# Designing a nanobody against a Bacillota mRNA interferase

The target is an mRNA interferase from Bacillota: MIVQRGEVYFADLSPVVGSEQGGVRPVLILQNDIGNRFSPTVIVAAITAQIQKAKLPTHVEIDAKRYGFDRDSVILLEQIRTLDKQRLTDKITRLDKEMMTKINQALEISLGLKDMYGQ

The starting nanobody, numbered sequentially along its chain, is: ELQLVESGGGLVQAGGSLTVSCAASGSTVFIYRRGWSRQAPGKERELVAEISLEGSTNYADTVKGRFTISRDNAKNTLYLQMNSLKPEDTAMYYCAANTYSFDDPEKSTYWGQGTQVTVSG

Backbone model:
Amino acid sequence: MIVQRGEVYFADLSPVVGSEQGGVRPVLILQNDIGNRFSPTVIVAAITAQIQKAKLPTHVEIDAKRYGFDRDSVILLEQIRTLDKQRLTDKITRLDKEMMTKINQALEISLGLKDMYGQ
Amino acid sequence: ELQLVESGGGLVQAGGSLTVSCAASGSTVFIYRRGWSRQAPGKERELVAEISLEGSTNYADTVKGRFTISRDNAKNTLYLQMNSLKPEDTAMYYCAANTYSFDDPEKSTYWGQGTQVTVSG
Repeated sequence: MIVQRGEVYFADLSPVVGSEQGGVRPVLILQNDIGNRFSPTVIVAAITAQIQKAKLPTHVEIDAKRYGFDRDSVILLEQIRTLDKQRLTDKITRLDKEMMTKINQALEISLGLKDMYGQ
Repeated sequence: ELQLVESGGGLVQAGGSLTVSCAASGSTVFIYRRGWSRQAPGKERELVAEISLEGSTNYADTVKGRFTISRDNAKNTLYLQMNSLKPEDTAMYYCAANTYSFDDPEKSTYWGQGTQVTVSG
């Protein structure tokens, strides 16, 4: 299986512990494409139904209409996992450049490469 | 509820062409893949062609180069153009939609009732 950064796949995230996102759900491929080609594993972020609570700077909204989803969703850049490629099943879509720019900004905050105020 | 209705099946001579279509109607669900499968008498149902949300296609080796899957999103209709038909293409052709629910995380598959394609020599 060959995957590329910015693609969205279904993955089975179970089993999980505590507040981890489990079950079959969409995940966004975050890993660079060299790793995607040569590693048996990938680095992903979970996608879940949008919750109408306080928004974190590590959350990136996905407009349902833009990607044909049945409801608005959110990518959780604080819920990054390494998965074996065997957990990936069907490809859903690929996020465009505008979305990936927002994803990259949220990743920098999540990983402590920039603070919450962009410094 | 999502409903899939195939049409366009029929009898055609070997070497001929036929287009089958599949209209989708009913409740709005997230469809991430649509496709055609077929089942010939005495055989298992097999995937013929599929198209993803982004338009990426996949074909069974037995139809590659002869069949073309396409869709019209405005009409919510899926098509299969079948060229250079052979007697072994004779089968019941089923439309399928793979769906996912974000609220109750679950993948599902919806099937049509099928349309018969018969290729005579």

All structures and effects on binding described here are computed predictions, not measurements.

## CDR1 and CDR3 of the binder

The first mutant changes F to W at position 30, and the predicted verdict is an impaired binder. Neither version of this CDR1 loop is placed reliably on the target, so contacts cannot explain the difference. The starting design remains the template, the best design so far and the basis for the next mutant.

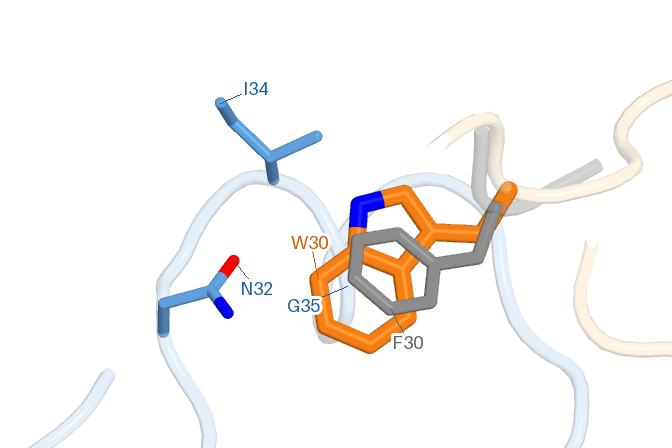
F to W at position 30, with the old binder laid onto the new pose, shows the old side chain in gray, the new in orange and target N32, I34 and G35 in blue. Throughout, dashed lines are the polar contacts of just the one model drawn; the text goes by what most predictions agree on, which may be fewer bonds.

Where P becomes Q at position 105, predicted affinity climbs sharply. The nanobody now takes a well-defined pose, in which this CDR3 residue grazes target G22, G23, V24 and R25. Such light contact hardly accounts for the gain; removing proline's backbone constraint may instead let the loop fit the surface. This mutant becomes the template.

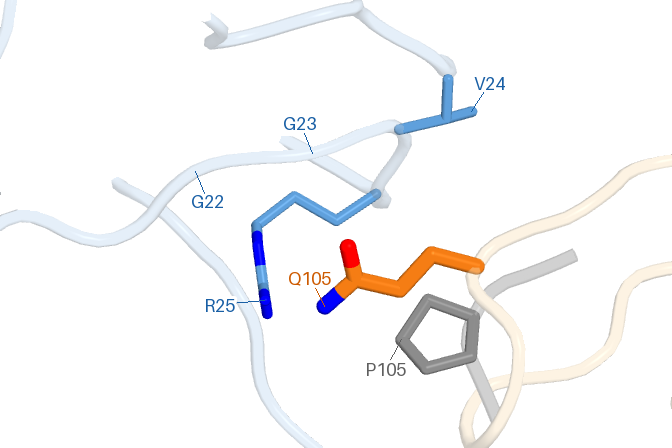
P to Q at position 105 is shown beside target G22, G23, V24 and R25.

Changing K to E at position 107 greatly decreases modelled affinity. The CDR3 lysine lies against target F10, hydrogen-bonds to T89 and forms a salt bridge with D90. With glutamate, no dependable pose remains, plausibly because attraction to D90 turns into repulsion. The template keeps K107.

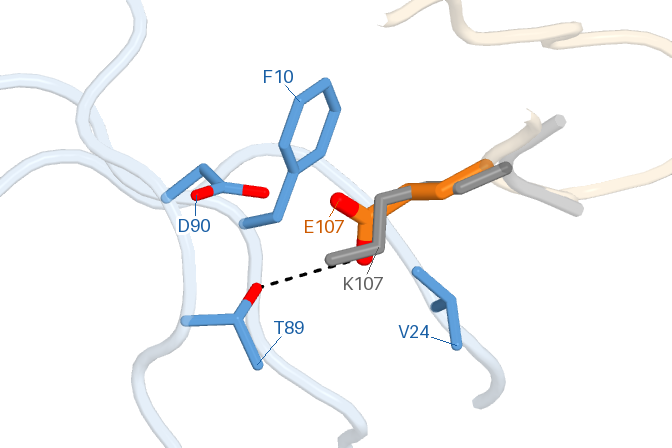
K to E at position 107 appears with target F10, V24, T89 and D90.

## Around target K91 and the F69 loop

For E to Y at position 54, in CDR2, the computed consequence is a large loss in binding. The glutamate pairs with target K91, rests against T93 and hydrogen-bonds to the backbone of R94. Tyrosine merely packs against K91 and I92, which seems a poor exchange for those polar interactions.

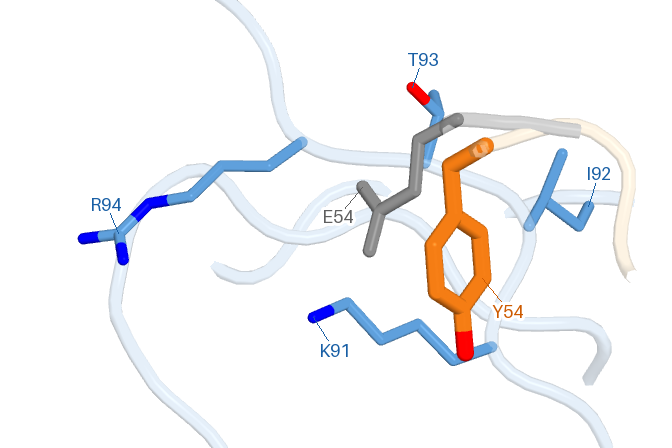
E to Y at position 54 is drawn with target K91, I92, T93 and R94.

The expected effect of F to L at position 30 is much stronger binding. Phenylalanine contacts target F69, D70 and I92, whereas leucine keeps F69 and makes a backbone hydrogen bond to D70. Binder F102 also gains contact with target T48. The smaller, nonaromatic side chain may let the nanobody settle more closely, and L30 joins Q105 in the template.

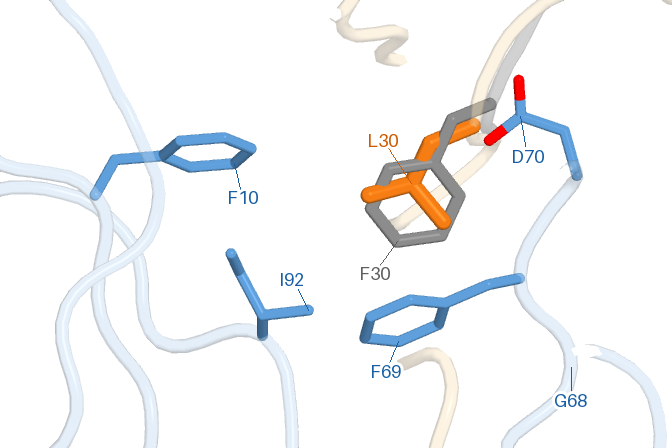
F to L at position 30 is shown among target F10, G68, F69, D70 and I92.

Taken on its own, D to E at position 103 is predicted to disfavor binding. The CDR3 aspartate forms a salt bridge with target R71, while glutamate finds no lasting partner. Since the charge is unchanged, the extra methylene probably puts the carboxylate out of position.

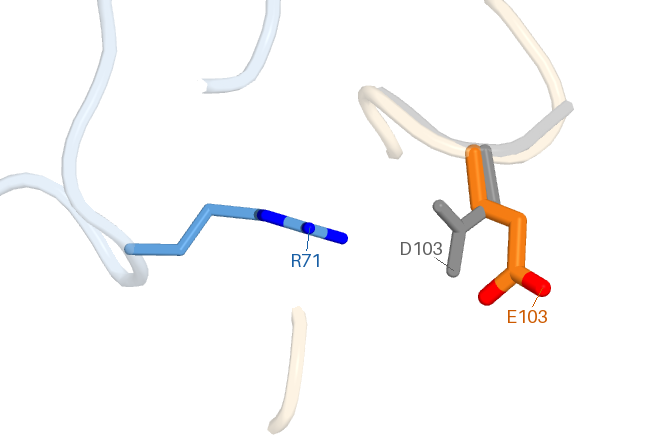
D to E at position 103 appears beside target R71.

For E to D at position 54, the computed verdict is a roughly equivalent binder. Either acid pairs with target K91. Elsewhere, binder Q105 gains a hydrogen bond to the backbone of target G22 while binder F102 loses target T48, changes that may offset each other. The template retains E54.

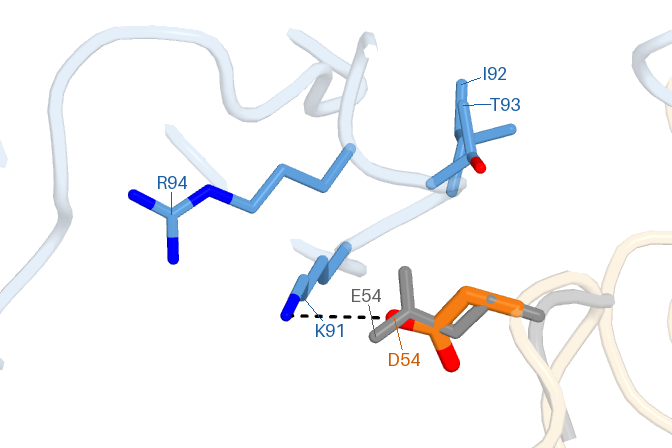
E to D at position 54 is drawn with target K91, I92, T93 and R94.

## CDR1 and target D70 and D90

Where V becomes R at position 29, modelled affinity falls steeply. Valine only brushes target D70, and arginine forms a salt bridge with it. However, binder L30 loses its backbone hydrogen bond to D70, and binder Y100 and F102 lose their packing against target R25 and R71, respectively. The new ion pair apparently comes at the cost of the wider fit.

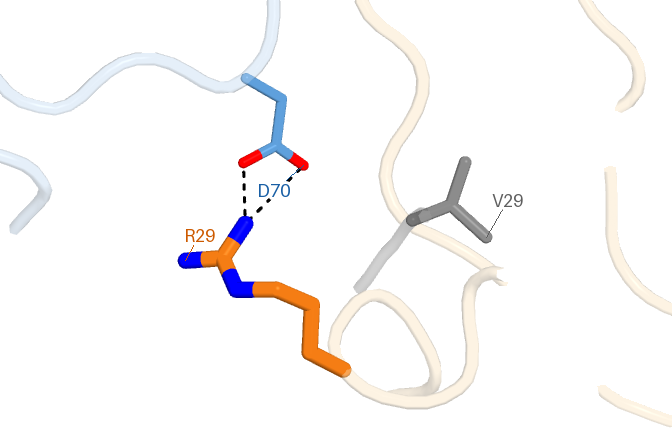
V to R at position 29 is shown near target D70, with the old binder laid onto the new pose.

Changing Y to H at position 32 greatly decreases predicted affinity. The tyrosine lies against target F10 and D90 and hydrogen-bonds to D90. The histidine mutant cannot be placed reliably, which suggests that its smaller ring lacks the reach to do both jobs.

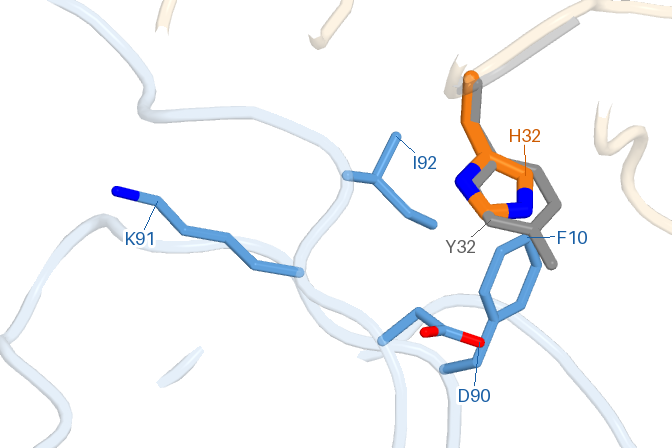
Y to H at position 32 appears with target F10, D90, K91 and I92, the mutant being laid onto the template's pose.

For Y to A at position 32, the modelled consequence is a large loss in complex formation. Again no convincing pose emerges. A methyl group presumably replaces neither the ring against target F10 nor the hydrogen bond to D90.

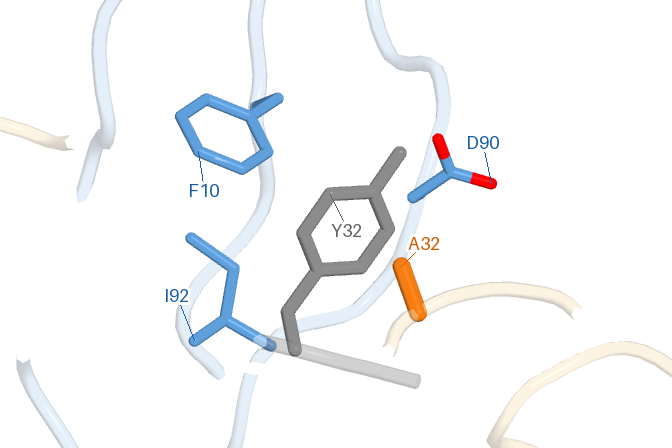
Y to A at position 32 is drawn with target F10, D90 and I92.

The expected effect of Y to T at position 32 is much weaker binding. This mutant also lacks a well-defined pose. Threonine has a hydroxyl, but carries it close to the backbone, probably too far from target D90 to stand in for that of tyrosine.

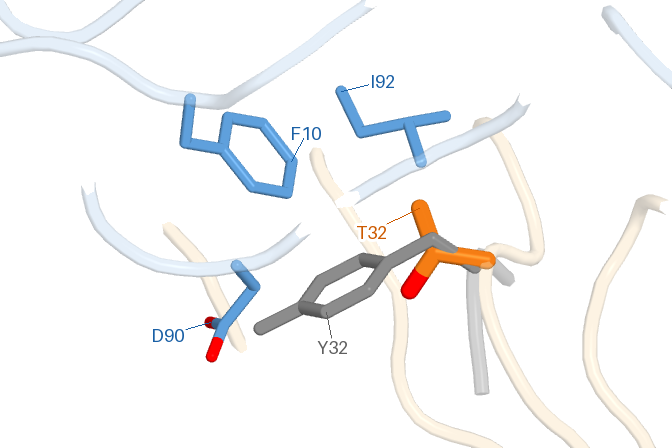
Y to T at position 32 is shown beside target F10, D90 and I92.

Taken on its own, R to N at position 33 appears about neutral for predicted binding. Arginine forms a salt bridge with target D90, and asparagine makes no persistent contact. The bridge may be dispensable because binder Y32 and K107 also engage D90. With nothing gained, R33 stays in the template.

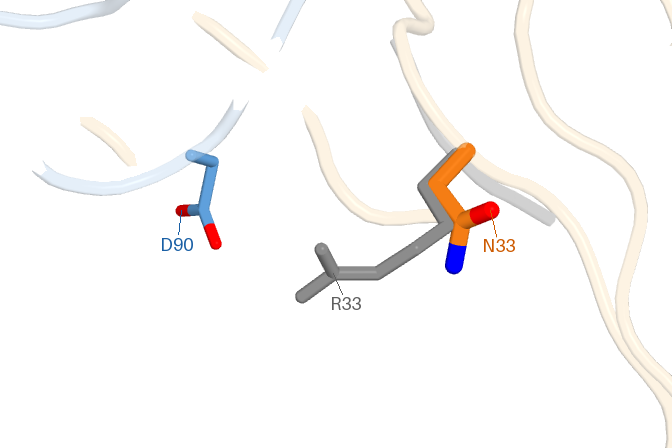
R to N at position 33 appears next to target D90.

For Y to V at position 32, the predicted verdict is a severely impaired binder. Valine packs against target F10 and I92 but gives up tyrosine's contacts with D90, and binder R33 loses its salt bridge too. Because the previous mutant tolerates losing that bridge, the missing tyrosine ring and hydroxyl are the likelier cause.

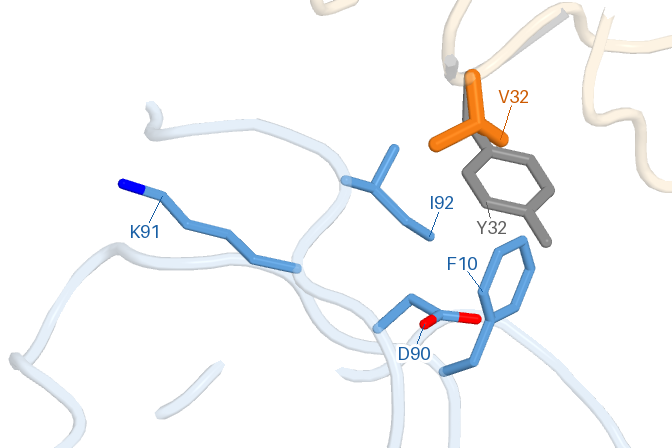
Y to V at position 32 is drawn with target F10, D90, K91 and I92.

## The CDR loops at target T48, F69 and K91

Where F becomes W at position 102, computed affinity climbs. The CDR3 phenylalanine sits against target P26, T48, A49 and R71. Tryptophan keeps these neighbors, reaches I47, F69 and S73, and hydrogen-bonds to D70; binder Q105 also gains a hydrogen bond to the backbone of target G22. The indole seems to fill the site better while supplying an NH donor that phenylalanine lacks. W102 enters the template.

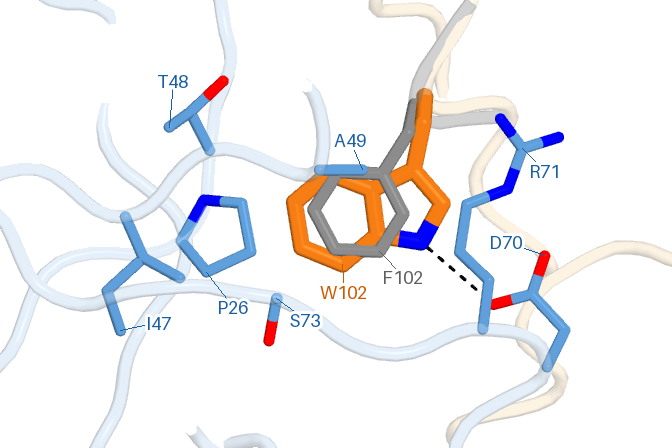
F to W at position 102 is shown among target P26, I47, T48, A49, D70, R71 and S73.

Changing L to H at position 30 greatly decreases modelled affinity. Histidine touches target F69 and D70 but lacks leucine's backbone hydrogen bond to D70, and binder Q105 loses its bond to target G22. As with phenylalanine, a flat ring here may keep the backbone from seating well.

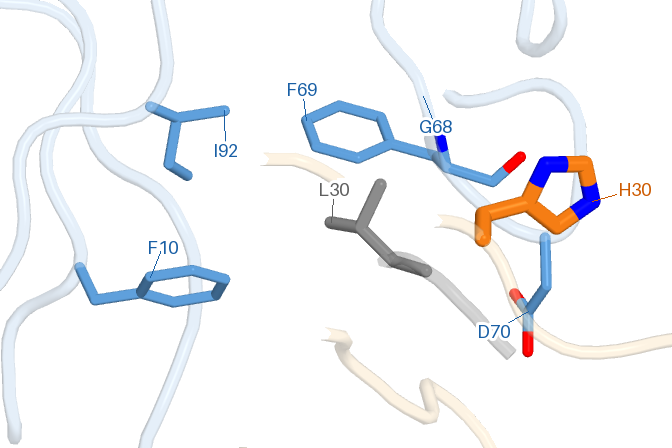
L to H at position 30 appears with target F10, G68, F69, D70 and I92.

For E to D at position 54, now in the template carrying W102, the predicted consequence for binding is essentially no difference. Both side chains again form the salt bridge with target K91, suggesting that charge matters more here than length. The template keeps E54.

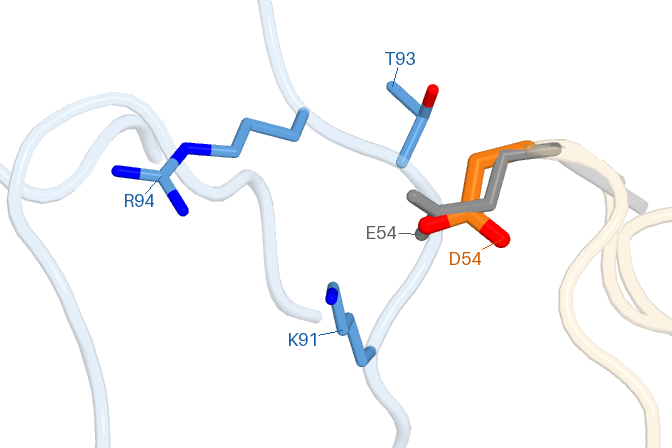
E to D at position 54 is drawn with target K91, T93 and R94.

## The interface as a whole

The best design carries F to L at position 30, F to W at position 102 and P to Q at position 105. It has a confidently modelled interface and is predicted to bind far better than the starting nanobody.

Its sequence is: ELQLVESGGGLVQAGGSLTVSCAASGSTVLIYRRGWSRQAPGKERELVAEISLEGSTNYADTVKGRFTISRDNAKNTLYLQMNSLKPEDTAMYYCAANTYSWDDQEKSTYWGQGTQVTVSG

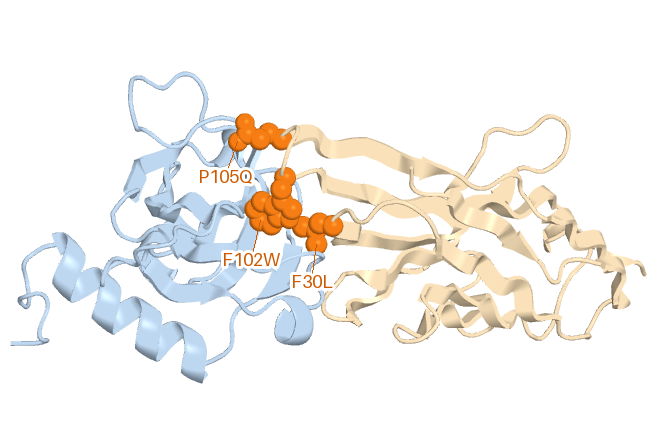
The whole final complex shows the target in pale blue, the binder in pale orange and the side chains that differ from the start as orange spheres.

The predictions favor a binder built around aromatic side chains that both pack and hydrogen-bond: Y32 against target F10 and D90, and W102 in the site lined by P26, T48 and F69. They also favor aliphatic leucine at binder position 30 and glutamine over proline at 105. Binder Y100 lies on target F10 and V24 to P26, and binder L53 on target G68 and F69, although no mutant tests either.

Around this packing, the predictions favor complementary charges: lysine at 107 for target D90, aspartate at 103 for target R71, and either acid at 54 for target K91. The salt bridge from binder R33 appears optional. They disfavor smaller residues at 32, rings at 30, tyrosine at 54, a longer acid at 103, charge reversal at 107, and arginine at 29, whose added salt bridge comes with losses elsewhere in the interface.